The starting design was a 118-residue nanobody directed at a cell wall biosynthesis glycosyltransferase from Pseudomonadota. All structures and outcomes described here were computed, and none was measured.

Target sequence: MIDVIIPCYNAENTLLRSVQSALNQAELGKIWLIDDSSTDRTFELMLSLKKQFPKKICIEQMPKNGGVAKARNWGALQSEAEIIAFLDADDAYEPQALQVAQAVMDFCPDVSLVRLDLKPVGIAEKICHASSI

Starting nanobody: QVQLVETGGGLVQAGGSLRLSCATSGFTLSDDDAGWYRQAPGKERELVASIFFGGLTLYADSVKGRFTISRDNAKNTISLEMNSLKPDDTAVYYCNIWRVRNPDEDNWGQGTQVTVSS

Folding the sequences together gives this model.
């Protein structure tokens, strides 16, 4: 099971697609939505998503806008999963993205980071592959 | 006491259309989040479509492009328009407004049966 960390700042127009792409993953553990002190309806949407998916979605709110890196770190600290994946609130996973990540981690025990294929809202981007230690 | 009553089910041939309706009573519907769920025999209840504040919608992949959820606050109703129906869509359909009932609660009522013949 893989937990997904989604740092969210003013993402009211993109977050729903991002969350759905994570919900569609069979390997999904929990989704951690970390609000970085949004000023639009992002946090309200996060609460609605938690109520619709109470067993899958966890919510945290940063006390002040600290930037994406701090929100990612906070989400990672909340997760108890062995494998954590990150997804920006304006990106979406391709089908089977977490299946591929799980397979790489299972077959390559010296891998510590796997970049996944992402389909950002509006623009697709190539994955970065894991590095060997 | 708030009640949710599903109507519009029935028997339809594959490729046909149905429109389900959910009447609400005991409160005034506004921009409430709502959803349609279905349960086929021997399967768990699954979310089919959601509508959120501002008209944002989410669909299960199995129905995306074929089903449309809508809300009519003036009529206090939530609707599910179902097109291009398949035998796999056969199930009892339930509506919910999560402010009324958590999705994990067991008090869903009888729903409305949709049967799609091949």
């Amino acid at each position: 099971m893989i937990d997904v960390i989604i740092p969210c700042y003013n993402a009211e127009n993109t977050l729903l697609r991002s969350v759905q792409s994570a919900l569609n993953q069979a390997e999904l553990g929990k989704i951690w939505l970390i609000d970085d002190s949004s000023t639009d309806r992002t946090f309200e949407l996060m609460l609605s998503l938690k109520k619709q998916f109470p067993k899958k979605i966890c919510i945290e709110q940063m006390p002040k806008n600290g930037g994406v890196a701090k929100a990612r770190n906070w989400g990672a600290l909340q997760s108890e999963a062995e494998i954590i994946a990150f997804l920006d609130a304006d990106d979406a996973y391709e089908p089977q993205a977490l299946q591929v990540a799980q397979a790489v981690m299972d077959f390559c025990p010296d891998v510590s980071l796997v970049r996944l294929d992402l389909k950002p809202v509006g623009i697709a981007e190539k994955i970065c592959h894991a590095s060997s230690i | 006491q708030v009640q949710l009553v599903e109507t519009g089910g029935g028997l339809v041939q594959a490729g046909g259309s149905l429109r389900l309706s959910c009447a609400t009573s005991g409160f005034t519907l506004s921009d409430d989040d709502a959803g349609w769920y279905r349960q086929a025999p021997g399967k768990e209840r699954e979310l089919v479509a959601s509508i959120f504040f501002g008209g944002l919608t989410l669909y299960a992949d199995s129905v995306k492009g074929r089903f449309t959820i809508s809300r009519d606050n003036a009529k206090n109703t939530i609707s599910l328009e179902m097109n291009s129906l398949k035998p796999d869509d056969t199930a009892v359909y339930y509506c919910n407004i999560w402010r009324v009932r958590n999705p994990d609660e067991d008090n869903w009522g009888q729903g409305t049966q949709v049967t799609v013949s091949s």

Residues are numbered sequentially along each chain, not by an antibody scheme. The nanobody sat on a mostly helical surface, with its CDR2 residue F52 against target L16, L45, S48, L49 and Q52, and its F53 against target R41, E44 and L45. In CDR1, D31 formed a salt bridge with target R41 and D33 hydrogen-bonded to target S48. In CDR3, W98 rested on target K51.

## Mutant 1: L58->I/V100->P

In CDR2, L58 lay against target L16 and Q20, while V100 in CDR3 had no stable contact. The mutant ranked better and became the parent sequence. I58 now met target F53, P100 reached target E44, and W98 added target L47 and S48. D31 traded its salt bridge for a backbone hydrogen bond to target R41, and two framework contacts disappeared. Proline may have steadied CDR3, but the mutations came together.

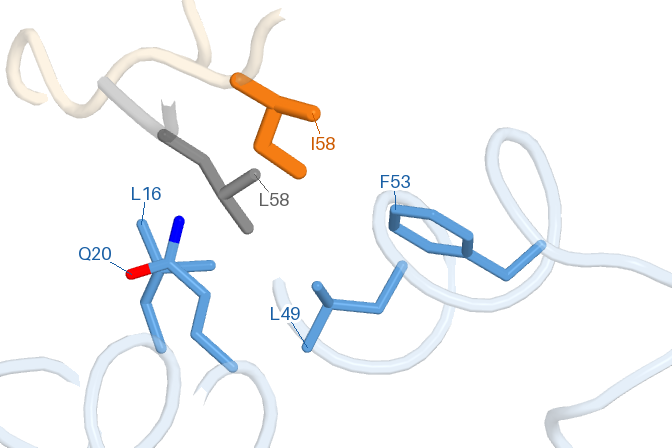
L58->I near target L16, Q20, L49 and F53, with the old side chain gray, the new one orange and target residues blue. Dashes in these pictures mark polar contacts in a single prediction; the description keeps to bonds found in a majority of the models.

## Mutant 2: S30->L/F53->L

S30 in CDR1 only grazed target R41, whereas the binder's F53 leaned on target R41, E44 and L45. This pair scored below the parent sequence. No reliable binding mode emerged, so a loss of aromatic packing is only a possible explanation.

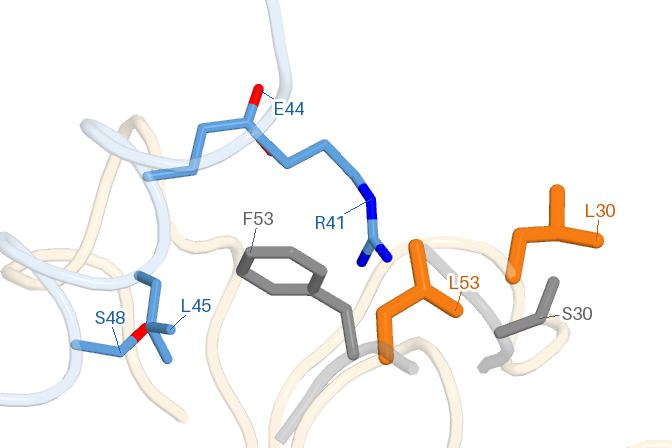
F53->L and S30->L with target R41, E44, L45 and S48.

## Mutant 3: A34->P

A34 in CDR1 had no lasting contact with the target. Proline here was predicted to be strongly deleterious, and the nanobody could not be placed with confidence. Proline restricts the backbone and lacks an amide hydrogen, so it may have distorted the support for neighboring D33.

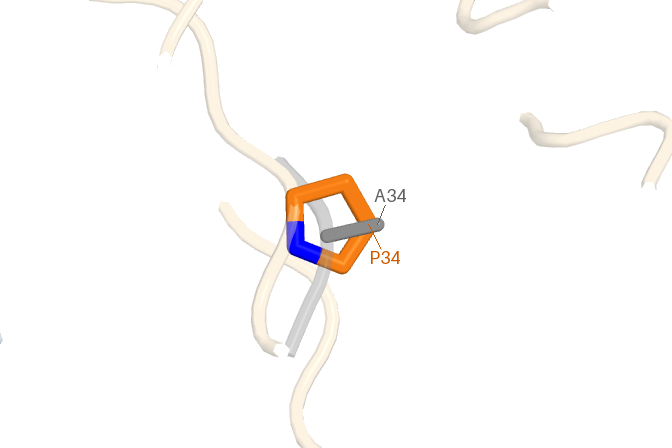
A34->P, with no target residue close enough to draw.

## Mutant 4: I58->L

This reversion replaced the isoleucine that touched target F53. It was predicted to be neutral, and I58 was kept. Leucine contacted target Q52 and F53, so either hydrophobic isomer seemed to serve. That points to V100->P as the likelier source of the first mutant's gain.

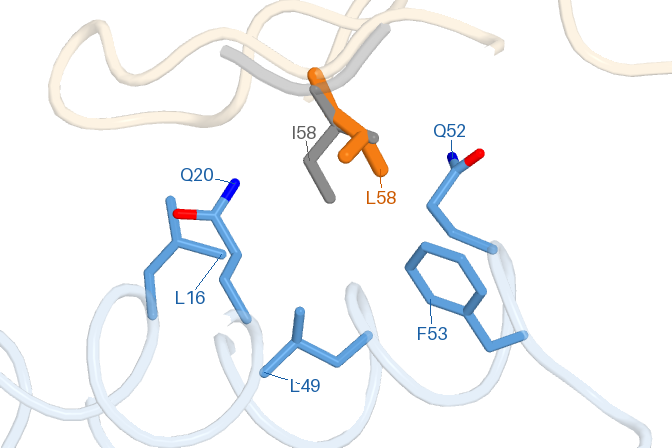
I58->L among target L16, Q20, L49, Q52 and F53.

## Mutant 5: F53->Y/D106->E

The binder's F53 covered target R41, E44 and L45, and D106 in CDR3 formed a salt bridge with target K51. The mutant came out far behind in the prediction, with no trustworthy placement. Both changes were conservative, an added hydroxyl and a longer acid, and the penalty could not be assigned to either.

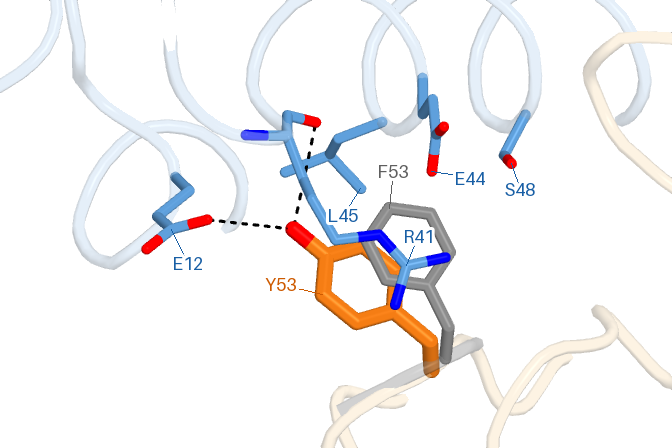
F53->Y with target E12, R41, E44, L45 and S48.

## Mutant 6: L56->Q

L56 in CDR2 rested on target L16. With glutamine, the nanobody was predicted to bind much more tightly, and this mutant became the parent sequence. Q56 still touched target L16, so the contacts did not explain the gain. A polar amide may suit a partly exposed position better, while its methylene groups preserve some packing.

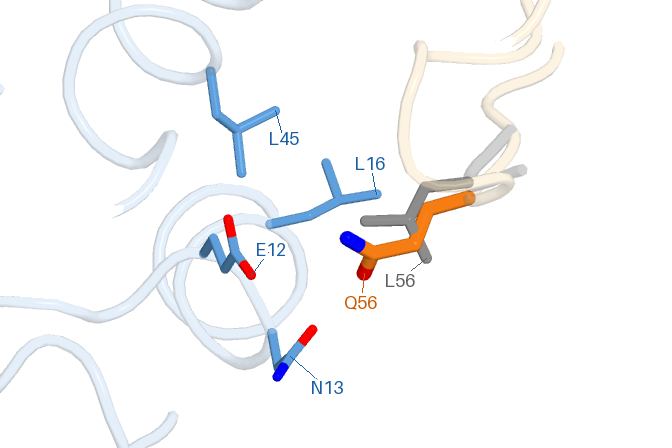
L56->Q beside target E12, N13, L16 and L45.

## Mutant 7: S30->L/F52->Q

S30 brushed target R41, while F52 nestled among target L16, L45, S48, L49 and Q52. The pair ranked far worse than the parent sequence and gave no convincing binding mode. Glutamine would be a poor substitute for a ring against three leucines, although S30->L may have contributed.

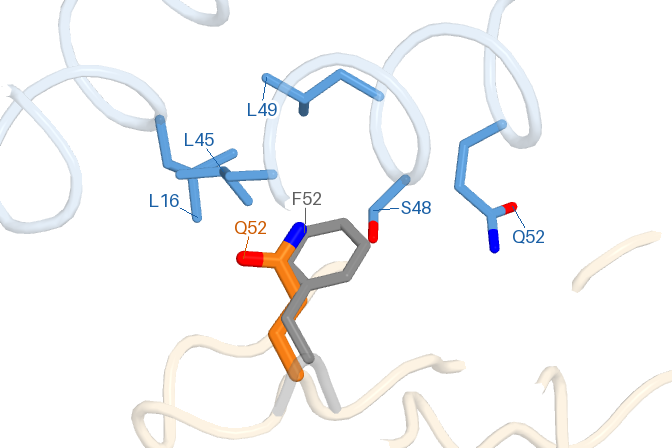
F52->Q, laid onto the earlier design's pose, with target L16, L45, S48, L49 and Q52.

## Mutant 8: F53->W

Here the binder's phenyl ring on target R41, E44 and L45 was enlarged to an indole. The mutant scored far below the parent sequence. W53 kept target R41 and L45 but lost E44, suggesting that the larger ring could not sit the same way.

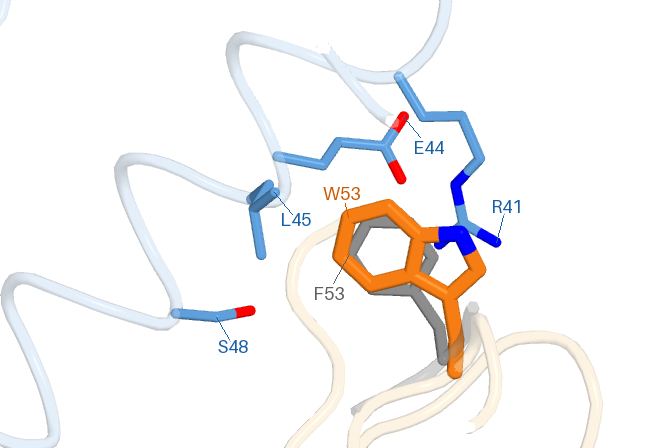
F53->W with target R41, E44, L45 and S48.

## Mutant 9: D33->V/A34->P

D33 hydrogen-bonded to target S48, and A34 made no regular contact. Together, the mutations were predicted to be highly deleterious. V33 touched target S48 but could not hydrogen-bond through its side chain, P34 remained out of contact, and the bond between framework Y37 and target Q52 was lost. Because A34->P had already been costly alone, valine's share was unclear.

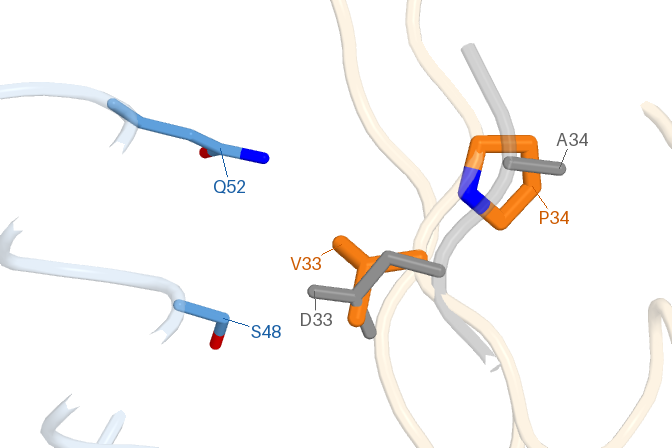
D33->V and A34->P near target S48 and Q52.

## Mutant 10: D106->N

D106 paired with target K51 through a salt bridge. Its uncharged counterpart was predicted to bind much more weakly. N106 made only glancing contact with the lysine. Since the two side chains are nearly the same size, the missing negative charge was the likely cause.

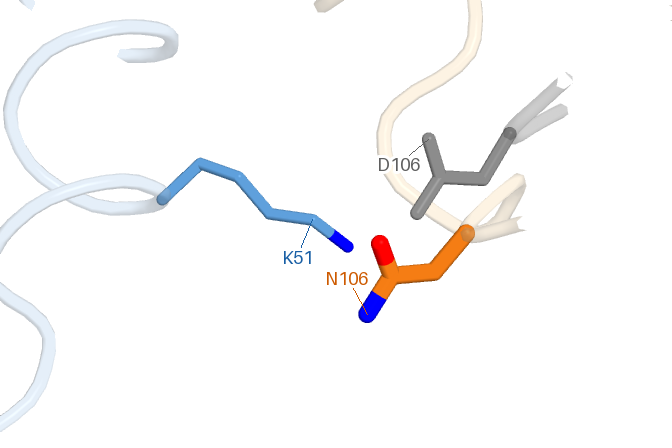
D106->N beside target K51.

## Mutant 11: S50->L/F53->W

S50 in CDR2 now only skimmed target Q52, and the binder's F53 lay on target R41, E44 and L45. The combination came out well behind in the prediction. L50 pressed against target Q52 while F52 and I58 lost it, perhaps through crowding. W53 reached target E12 but again lacked E44, and this mutation alone could have accounted for a large drop.

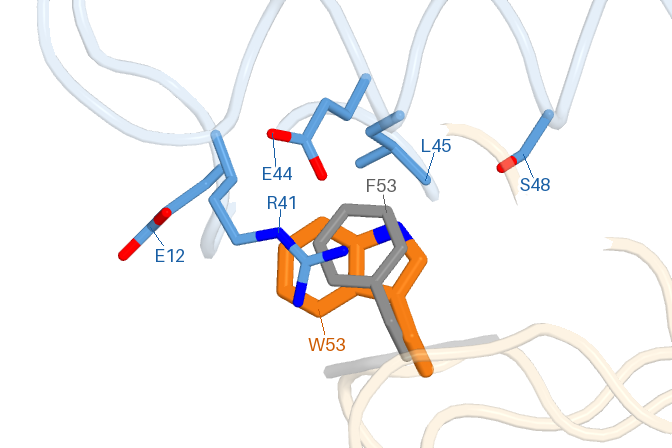
F53->W with target E12, R41, E44, L45 and S48.

## Mutant 12: S30->Q/W98->Q

S30 sat at the fringe of target R41, and W98 spanned target L47, S48 and K51. This mutant ranked far worse. Q30 made no stable contact, Q98 retained only target K51, and D31 and P100 lost their partners. Removing the broad indole surface probably mattered most, though it was not isolated here.

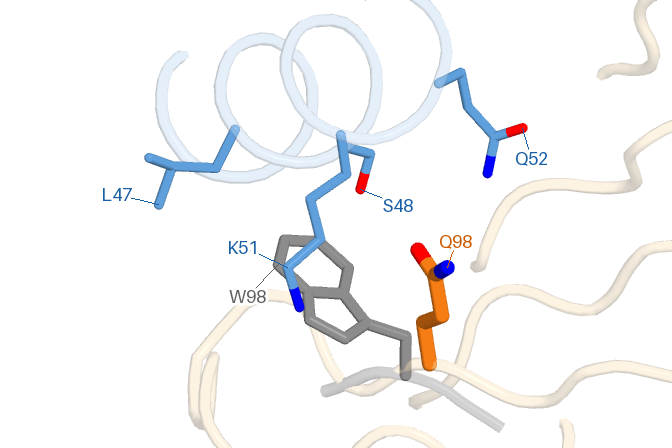
W98->Q with target L47, S48, K51 and Q52.

## Mutant 13: F53->G/P100->R

The binder's F53 and P100 both touched target E44, and the ring also covered target R41 and L45. Replacing them scored far below the parent sequence and left the placement uncertain. Glycine removed the ring and arginine released the proline's backbone constraint, either of which could have been costly.

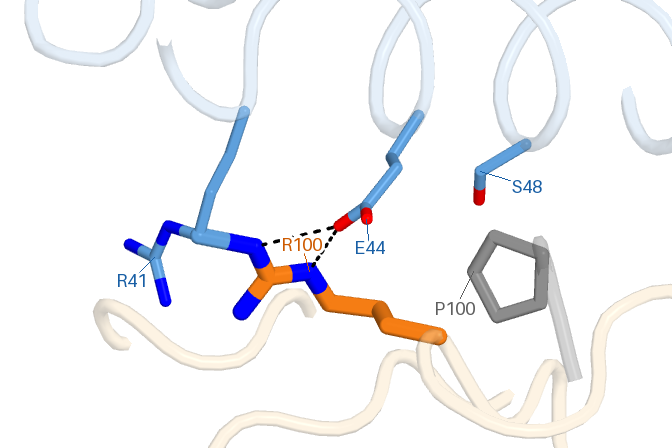
P100->R near target R41, E44 and S48.

## Mutant 14: D33->H/R101->G

D33 hydrogen-bonded to target S48. R101 in CDR3 packed against target E44 and formed a salt bridge with it, despite lying near the positive target R41. Predicted binding was much weaker. H33 kept the hydrogen bond and added target E44 and L45, but G101 lost contact, and Y37 and I58 left target Q52. The missing salt bridge or the bulkier histidine could have been responsible.

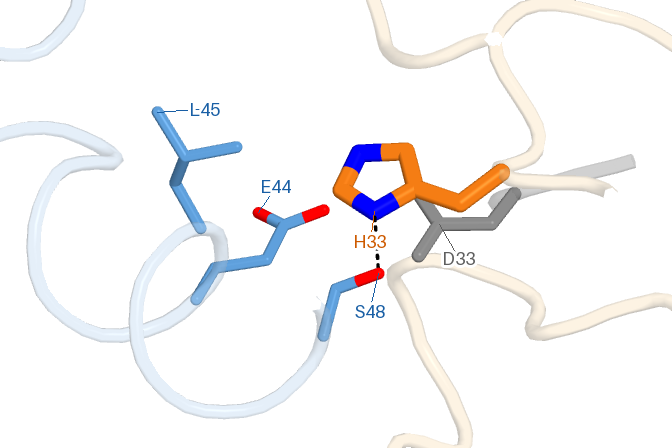
D33->H with target E44, L45 and S48.

## Mutant 15: W98->D

W98 lay across target L47, S48 and K51. Aspartate ranked far worse, with no dependable binding mode. An acid might have paired with the lysine, but this site apparently needed the tryptophan's large packing surface, consistent with the glutamine variant.

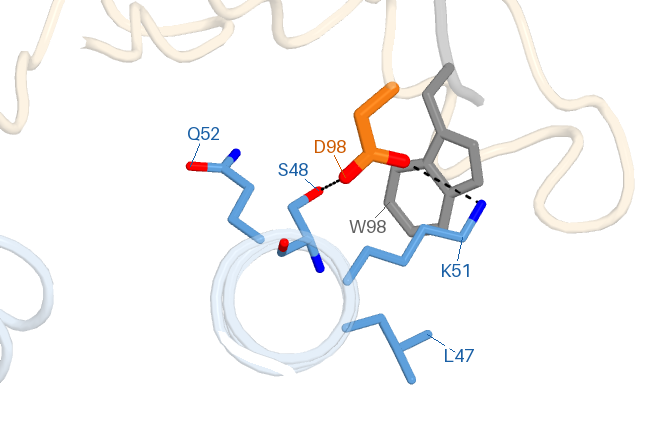
W98->D with target L47, S48, K51 and Q52.

## Mutant 16: D31->E

D31 held target R41 through a backbone hydrogen bond. Glutamate scored about level with the parent sequence and was not adopted. E31 kept that bond and added a salt bridge to the same arginine. Exposed ion pairs often gain little over contact with water, which may explain the tie.

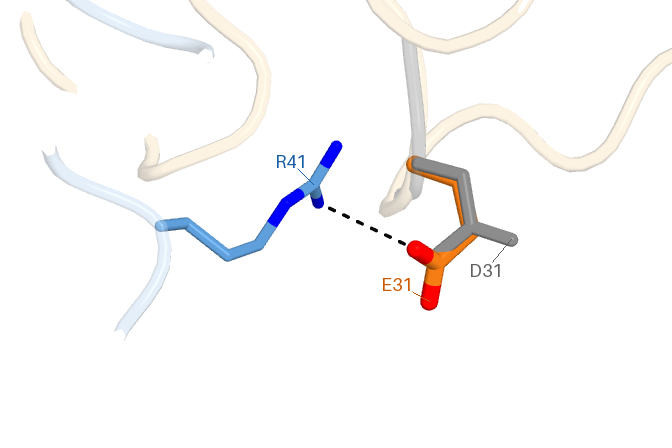
D31->E beside target R41.

## Mutant 17: F53->L

The binder's F53, lying on target R41, E44 and L45, was changed to leucine alone. The mutant came out behind in the prediction. L53 only grazed target R41, while F52 lost target L49 and D31 lost its backbone bond. Leucine seemed too small to fill the site, just as tryptophan had seemed too large.

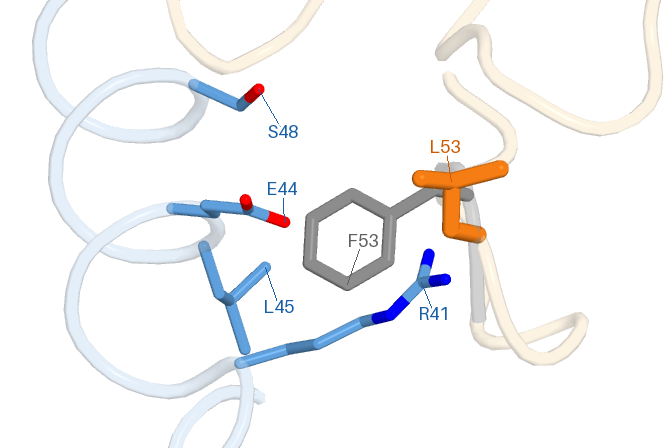
F53->L with target R41, E44, L45 and S48.

## What this target wants

The best design was mutant 6, carrying L56->Q/L58->I/V100->P. It ranked far better than the start, and its interface was predicted with moderate confidence.

Final nanobody: QVQLVETGGGLVQAGGSLRLSCATSGFTLSDDDAGWYRQAPGKERELVASIFFGGQTIYADSVKGRFTISRDNAKNTISLEMNSLKPDDTAVYYCNIWRPRNPDEDNWGQGTQVTVSS

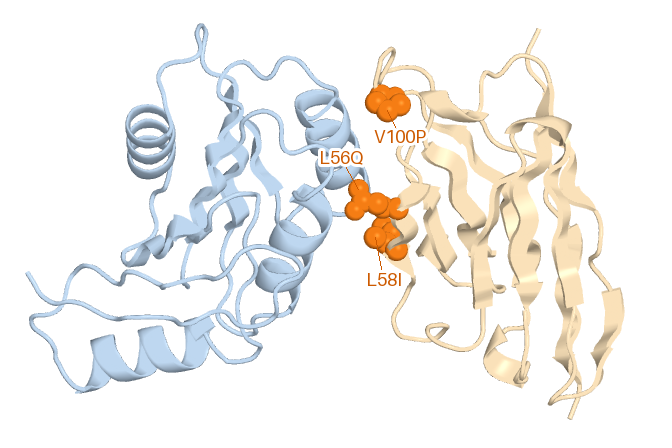
The final complex, with the target pale blue, the binder pale orange and side chains that differ from the start as orange spheres.

The predictions favor three aromatic anchors on the binder: F52 against target L16, L45 and L49, phenylalanine specifically at 53 against target R41, E44 and L45, and W98 across target L47, S48 and K51. Around them, they favor a negative charge at 106 facing target K51, glutamine over leucine at 56, and probably proline at 100. Isoleucine or leucine served at 58, as did either acid at 31. D33 on target S48 and R101 on target E44 look worth keeping, although they, like F52, were changed only in combination.

The predictions argue against proline at 34, resizing the ring at 53, replacing W98 with a smaller polar residue, and neutralizing D106.